Nanobody variants against an AlpA family transcriptional regulator

A tryptophan, presenting its broad indole ring from a helix, was the most distinctive residue of the site studied here. The target was an AlpA family transcriptional regulator from Pseudomonadota, possibly a single domain of the protein, and the binder was a nanobody of 123 residues.

Target sequence: MKQAVAEELARRQERRNARPTGTAQYLGVSLATLWRWHAERPDFPRARKIGPRATVWDLNEIDAWLNAQEQ

Starting nanobody: EVQLLESGGGEVQPGGSLRLSCAASGFTVSENMMSWYRQAPGKQREWVSIILPNGDTDYAESVKGRFTISRDNAKNTLYLQMSSLRAEDTAVYYCARLEPIPSDGYIGTIYYWGQGTLVTVKP

Computed backbone of the complex, before any changes:
Amino acid sequence: MKQAVAEELARRQERRNARPTGTAQYLGVSLATLWRWHAERPDFPRARKIGPRATVWDLNEIDAWLNAQEQ
Amino acid sequence: EVQLLESGGGEVQPGGSLRLSCAASGFTVSENMMSWYRQAPGKQREWVSIILPNGDTDYAESVKGRFTISRDNAKNTLYLQMSSLRAEDTAVYYCARLEPIPSDGYIGTIYYWGQGTLVTVKP
């Protein structure tokens, strides 16, 4: 139980990074809108390159940005 | 090297239509994020529309339903079909390539701009 729970939590924390399509889905916008916001909004979270073909957003940063927009 | 050449601007009556073209060289339009921007006199340049390599598009709310972005891959050319034009659409329109670029583990954006083409909608 404790070891299996720890492994599941680690997998879930690894999933807090999302690829462009997943990030767009998380935000409820099109992929085109996601990349436009990235290009034009200095406050929008920066995508990170974590491998040769792996670009992701940290969804914790996305959540923080969403909270700031509602204020 | 990378060049973007806009054309198709001109004077038009309210309610009229125009199609802007952007001939590209030095890269493949269909493999890049491409956008239209515009700048009215005395105002900041504003985004109008974007098309992604996969064909997804988006539009500024002010032009949605009236403008259509498209491309012709054989001609390596980006288009903006404008209809139902209004006085507030008067601006210099710019074609742009937006290139995501890795920098220190993050993704930045490099913009490549055309020279612009003037659209004037008469009062």
């Amino acid at each position: 139980m404790k070891q299996a729970v720890a492994e599941e939590l680690a997998r879930r924390q690894e999933r807090r990074n999302a690829r462009p399509t997943g990030t767009a889905q998380y935000l409820g916008v099109s992929l085109a809108t996601l990349w436009r916001w990235h290009a034009e909004r200095p406050d929008f979270p920066r995508a990170r390159k974590i491998g040769p073909r792996a670009t992701v957003w940290d969804l914790n940063e996305i959540d923080a940005w969403l909270n700031a927009q509602e204020q | 090297e990378v060049q973007l050449l806009e054309s198709g601007g001109g004077e038009v009556q309210p309610g009229g239509s125009l199609r802007l073209s952007c001939a590209a060289s030095g890269f493949t339009v269909s493999e890049n994020m491409m956008s239209w921007y515009r700048q009215a006199p005395g105002k900041q340049r504003e985004w109008v529309s974007i098309i992604l390599p996969n064909g997804d598009t988006d539009y500024a709310e002010s032009v949605k339903g009236r403008f259509t972005i498209s491309r012709d891959n054989a001609k390596n050319t980006l288009y903006l079909q404008m209809s139902s034009l209004r006085a507030e659409d008067t601006a210099v329109y710019y074609c742009a390539r937006l290139e995501p670029i890795p920098s220190d583990g993050y993704i930045g954006t490099i913009y490549y701009w055309g020279q612009g083409t003037l659209v004037t909608v008469k009062p």

Residues are numbered sequentially along each chain, without antibody conventions. Every structure, and every gain, loss or lack of change in binding, was estimated by computation rather than measured.

In the starting model, the tryptophan, Trp35, lay against the binder's Met33 and Leu52. Framework residues Tyr37 and Trp47 covered the target's Arg36 and Glu40, while Asp58 of CDR2 hydrogen-bonded to its Thr33. CDR3, the binder's long third loop, passed over the target's His38 and Ala39 and paired, backbone to backbone, with the basic stretch from Arg46 to Lys49. This design was the first lead, and each step was made from and compared with the lead of the time.

1. M33Q+I110K was expected to be a weaker binder than the starting design. Met33 in CDR1 had rested against the target's Trp35, whereas Ile110 in CDR3 had no steady partner. The variant could not be placed reliably on the target. Putting a polar amide beside the indole was a plausible cost, but the effects of the two mutations were not separated.

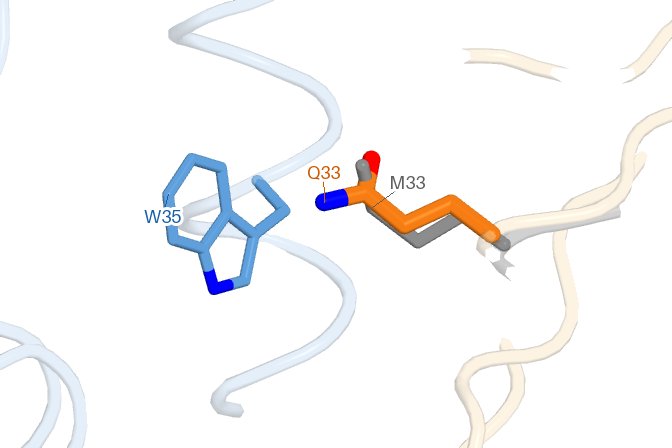
M33Q beside the target's Trp35, with the old side chain in gray, the new one in orange and the target in blue. Here and below, any dashes link polar atoms that lie close in one sampled model; a bond that most other predictions lack is treated as absent in the text.

2. Y106D+T109R gave what was expected to be a far weaker binder. In CDR3, Tyr106 had lain against the target's Arg46 and Arg48, and Thr109 against its Ala39. No dependable arrangement emerged for the variant. Aspartate complements arginine in charge but lacks a ring to lay along it, and a long arginine at 109 may have crowded the helix; either change could have been responsible.

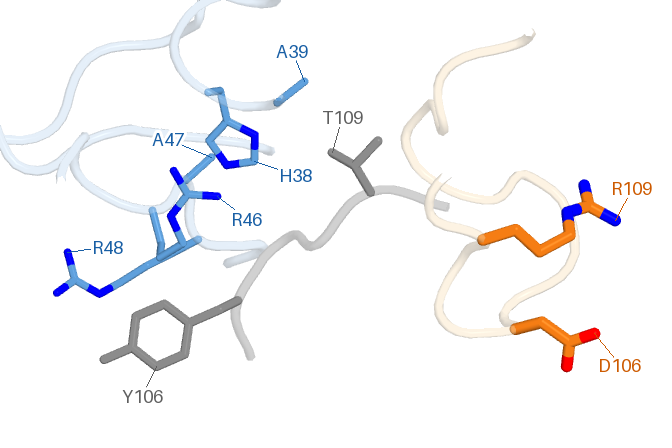
Y106D+T109R, overlaid on the earlier pose, with the target's His38, Ala39 and Arg46 to Arg48.

3. With M33D alone, the nanobody was expected to be a far weaker binder. The contact between its Met33 and the target's Trp35 gave way to an uncertain model. Methionine is flexible and nonpolar and fits well against an aromatic ring, whereas aspartate would probably have had to shed water with little in return.

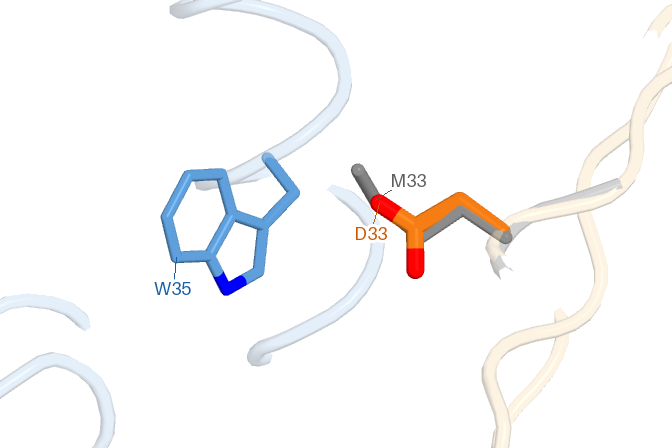
M33D, overlaid on the earlier pose, with the target's Trp35.

4. P100N was expected to be a stronger binder and became the current lead. Pro100 in CDR3 had only grazed the target's Trp35, and asparagine settled against it, although the binder's Tyr111 lost a hydrogen bond to the backbone of the target's Ala39. Fuller contact with the indole, or a change in the loop's shape, may have helped in this particular sequence.

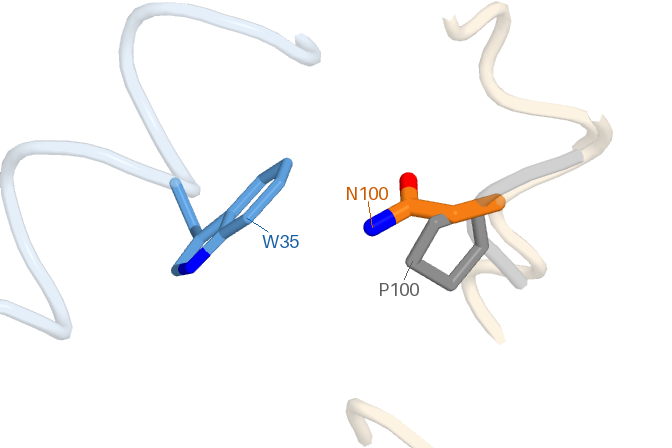
P100N beside the target's Trp35.

5. N100Q left predicted binding about the same, and Asn100 was retained. Glutamine met the target's Trp35 as asparagine had. Elsewhere, the binder's Ile50 gained contact with the target's Ala32 and Arg36, while its Pro102 drew away from the target's Lys49. The position apparently had room for an amide one carbon longer.

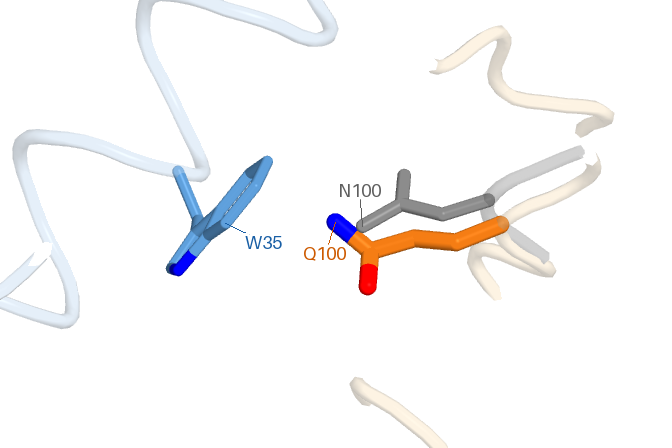
N100Q beside the target's Trp35.

6. I50Y was expected to make a much weaker binder. In the current lead, Ile50 of CDR2 only brushed the target's Ala32 and Arg36, and with tyrosine there the complex could not be modelled with confidence. Light contact need not mean spare room, and the large ring probably did not fit against the helix.

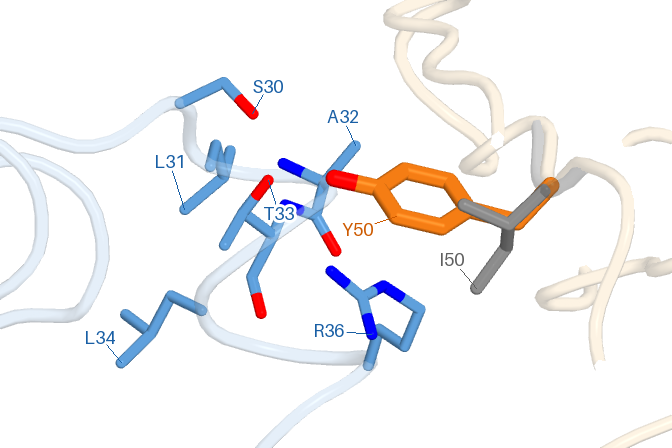
I50Y, overlaid on the earlier pose, with the target's Ser30 to Leu34 and Arg36.

7. For L52D, the expectation was a far weaker binder. Leu52 in CDR2 had spanned the target's Leu31, Ala32 and Trp35, and the aspartate variant found no reliable placement. Those residues formed a nonpolar patch, which presumably offered a carboxylate nothing to offset the cost of burying its charge.

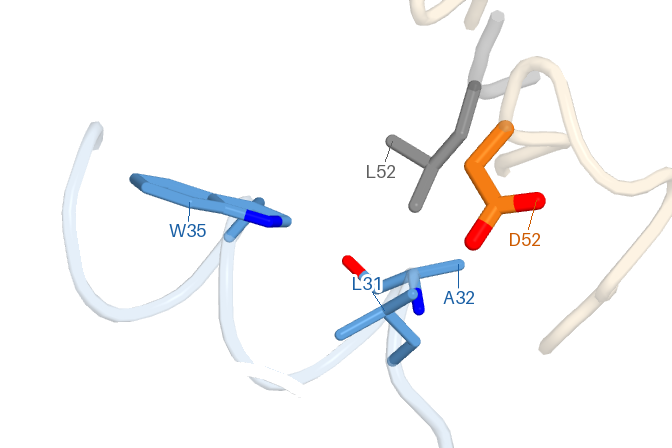
L52D with the target's Leu31, Ala32 and Trp35.

8. I50A+P102S was expected to be a much weaker binder. The binder's Ala50 kept a faint contact with the target's Ala32 but no longer reached Arg36, and Ser102 only skimmed the target's Lys49, where proline had rested. The binder's Leu52 also parted from Trp35. New contacts from its Met33, Asp58 and Tyr111 to the target's Ala32, Ser30 and Glu40, respectively, did not compensate. Looser nonpolar packing was a likely cause, though neither mutation could be singled out.

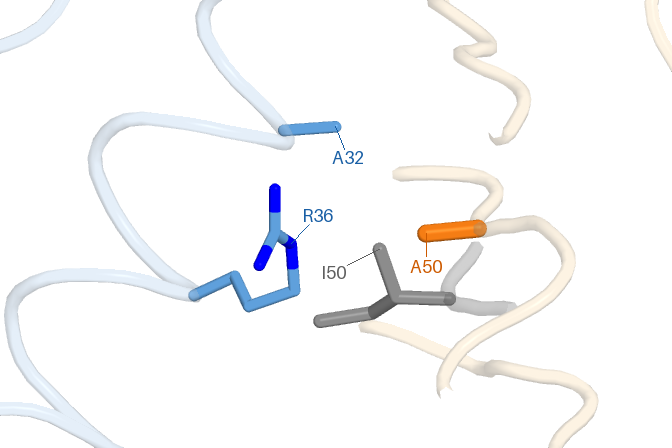
I50A with the target's Ala32 and Arg36.

9. L52T yielded a design expected to be a far weaker binder. Threonine reached only the target's Ala32, losing Leu31 and Trp35, although the binder's Ile50 moved into closer contact with Ala32. Because threonine is uncharged, the result suggested that leucine's reach and nonpolar shape mattered as well as its lack of charge.

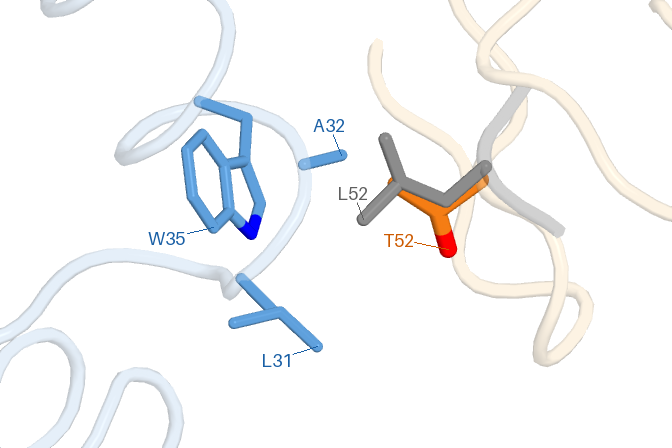
L52T with the target's Leu31, Ala32 and Trp35.

10. G108E was expected to be a stronger binder and joined P100N in the current lead. Gly108 in CDR3 had made no steady contact; glutamate lightly touched the target's His38, and the binder's Ile50 closed onto the target's Ala32. These small changes did not fully explain the gain. An acidic side chain may have been favored by the positive charge of the target's nearby Arg46.

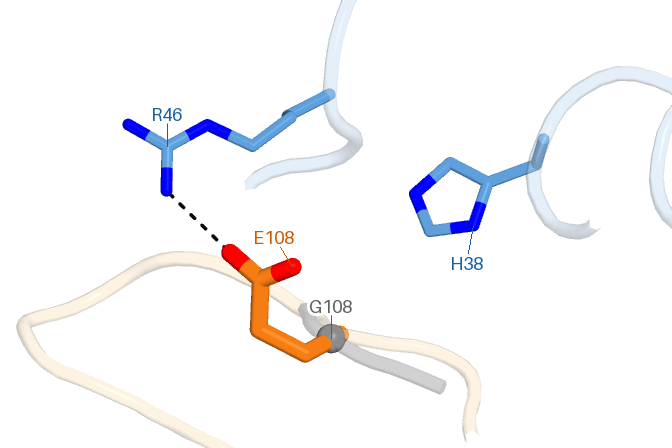
G108E with the target's His38 and Arg46.

11. With L98D, a far weaker binder was expected. Leu98 in CDR3 had made only glancing contact with the target's Ala39, and the variant had no trustworthy bound model. So slight a contact did not account for the loss. The leucine may have supported the loop itself, or the new charge may have been poorly placed near the target's Glu40.

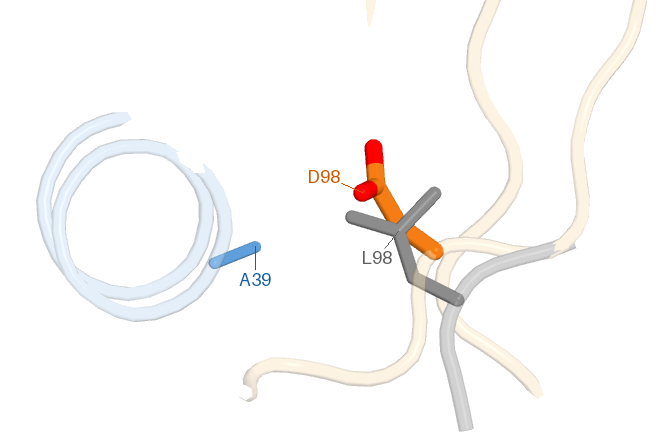
L98D, overlaid on the earlier pose, with the target's Ala39.

12. S103I+Y111R was expected to be a stronger binder, and both CDR3 mutations were carried forward. Tyr111 had leaned on the target's Ala39, whereas Arg111 hydrogen-bonded to that residue's backbone and formed a salt bridge with Glu40. The binder's Asp58 gained packing against the target's Ala32 and Thr33 as Ile50 withdrew from Ala32. Position 103 had no steady contact before or after. Arginine therefore offered the more visible explanation, although neither mutation was made alone.

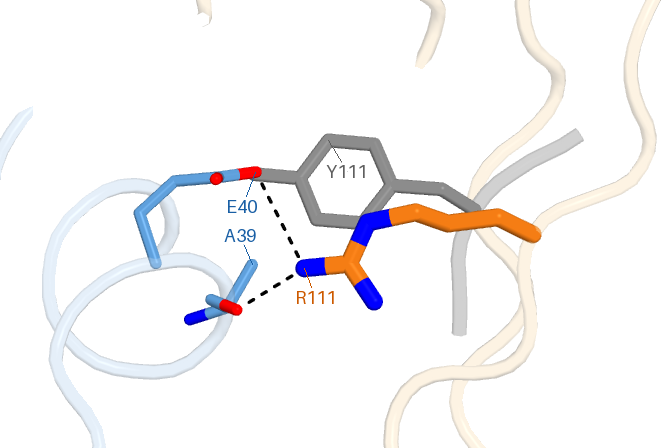
Y111R with the target's Ala39 and Glu40.

13. I107V+E108L was expected to give a weaker binder. In the current lead, Glu108 formed a salt bridge with the target's Arg46, while leucine there found no steady partner. The binder's Val107 kept isoleucine's packing with the target's His38 and Ala47 and its backbone pairing with Ala47, but lost the hydrogen bond to His38 and exchanged contact with Lys49 for Arg48. Either missing polar interaction could have contributed.

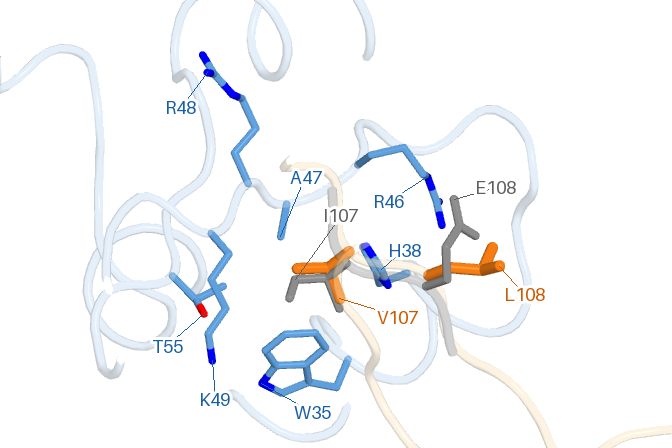
I107V+E108L with target residues including Trp35, His38 and Arg46 to Lys49.

14. R111H was expected to be neither a stronger nor a weaker binder, so Arg111 stayed. Histidine made a hydrogen bond to the target's Glu40 in place of arginine's salt bridge and its bond to the Ala39 backbone. A suitably placed donor thus seemed sufficient, even without a full positive charge.

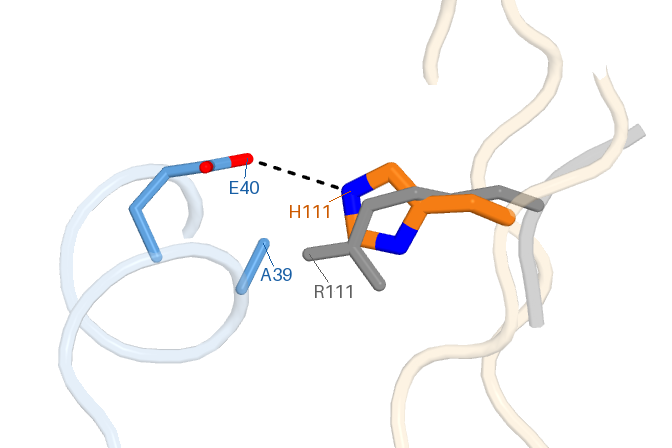
R111H with the target's Ala39 and Glu40.

15. Y106E+R111N produced what was expected to be a far weaker binder. The mutations removed both the ring that lay along the target's Arg46 and Arg48 and the arginine that held its Ala39 and Glu40, and the resulting complex was uncertain. Asparagine may have been too short to reach Glu40. As in step 2, an acid at binder position 106 accompanied a large loss, but a second mutation again obscured its share.

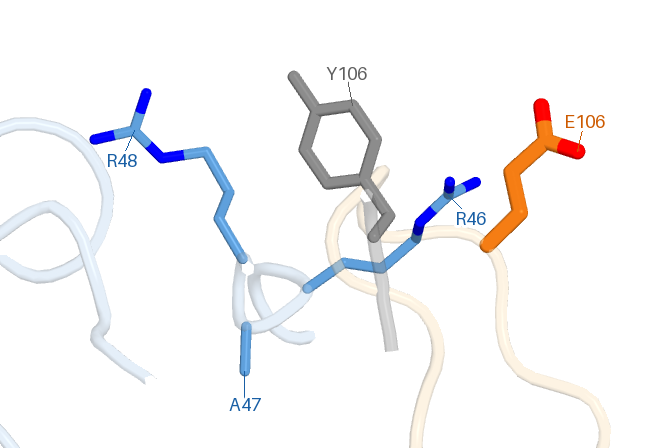
Y106E, overlaid on the earlier pose, with the target's Arg46, Ala47 and Arg48.

16. N100P, a return to the starting residue, was expected to bind about as well as the current lead, which was kept. Proline now rested against the target's Trp35 as asparagine had, and the binder's Ile107 also reached the ring. The advantage of asparagine in step 4 therefore appeared to depend on the rest of CDR3, which had since changed.

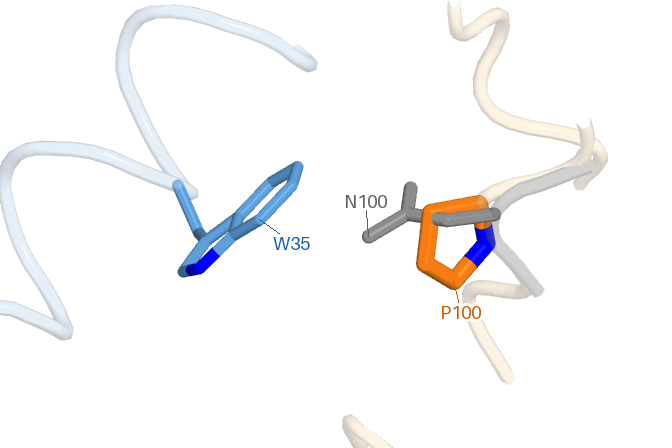
N100P beside the target's Trp35.

17. N100L+R111Y was expected to be a much weaker binder. Asn100 had met the target's Trp35 and Arg111 its Ala39 and Glu40, but their replacements could not be positioned reliably. Tyrosine gave up the salt bridge, yet earlier leads had carried it. That cast some suspicion on the fit of leucine beside the indole, without isolating it as the cause.

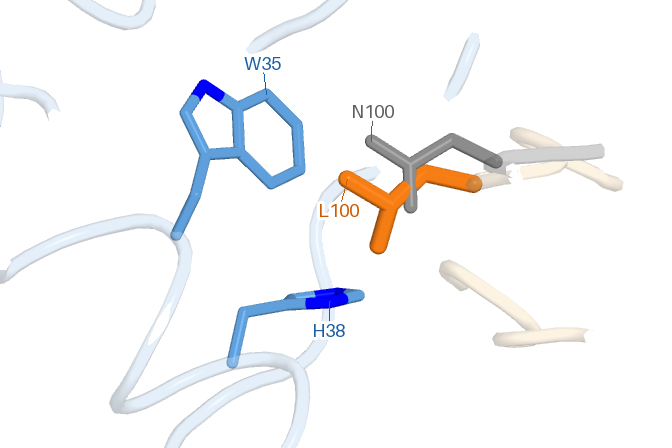
N100L, overlaid on the earlier pose, with the target's Trp35 and His38.

18. With L52F, the design was expected to be a far weaker binder. Phenylalanine kept contact with the target's Ala32 and Trp35 but lost Leu31. The binder's Met33 also came away from Trp35, and its Asp58 no longer packed against the target's Ala32 and Thr33. The rigid, larger ring seemed to displace its neighbors, suggesting that hydrophobicity alone was not enough.

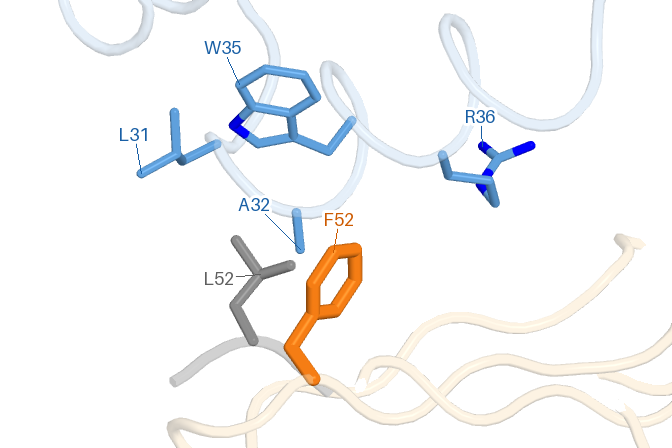
L52F with the target's Leu31, Ala32, Trp35 and Arg36.

19. M33D, now made in the current lead, was again expected to be a far weaker binder. Met33 had still lain on the target's Trp35, and aspartate once more left the complex poorly defined. The mutations accumulated in CDR3 evidently could not make up for a charge in place of this nonpolar contact.

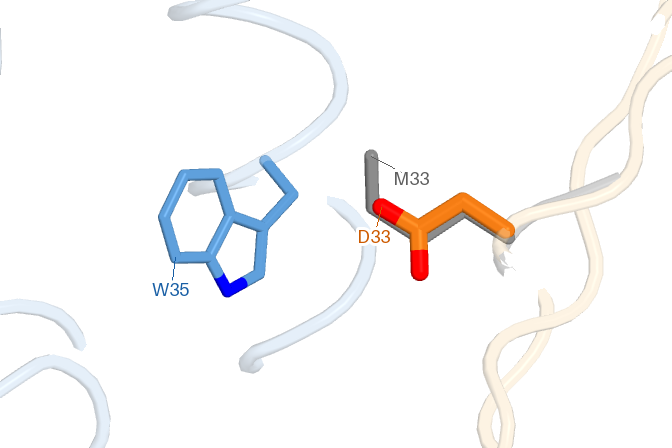
M33D, overlaid on the earlier pose, with the target's Trp35.

The best design overall was the lead from step 12, carrying P100N+S103I+G108E+Y111R. It was expected to be a far stronger binder than the starting nanobody, and its interface was modelled with confidence.

Final nanobody: EVQLLESGGGEVQPGGSLRLSCAASGFTVSENMMSWYRQAPGKQREWVSIILPNGDTDYAESVKGRFTISRDNAKNTLYLQMSSLRAEDTAVYYCARLENIPIDGYIETIRYWGQGTLVTVKP

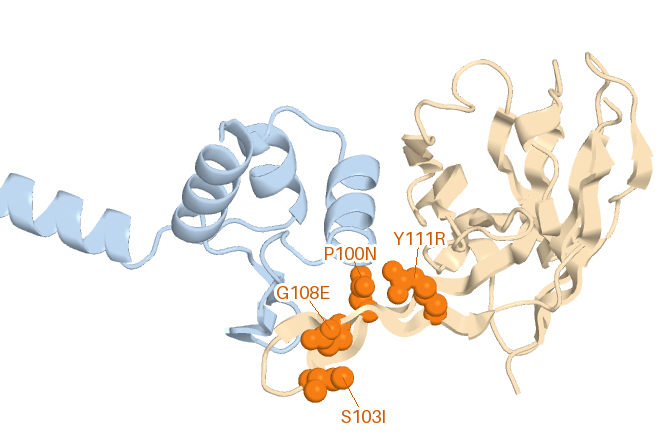
The whole final complex, with the target in pale blue, the binder in pale orange and the side chains that differ from the start as orange spheres.

Against this target, the predictions favored a closely fitted, uncharged surface around Trp35 and its neighbors Leu31 and Ala32. Methionine at binder position 33 and leucine at 52 supplied it, and the shorter, charged and aromatic replacements tried at 52 all fared much worse. Position 100 accepted asparagine, glutamine or, in the later loop, proline against the same indole.

Around this center, the predictions favored complementary polar groups: glutamate at binder position 108 near the target's Arg46, and arginine or histidine at 111 facing its Glu40. The leads also all kept Tyr106 along the target's arginines, the backbone pairing of Gly105 and Ile107 with its Lys49 and Ala47, and the contacts of the binder's Tyr37, Trp47 and Asp58, though none of these was tested alone. The changes to avoid were aspartate at binder positions 33, 52 and 98, an aromatic ring at 50 or 52 and, less certainly, an acid in place of Tyr106. Added charge was favored where an opposite charge lay within reach and the main packing contacts stayed intact.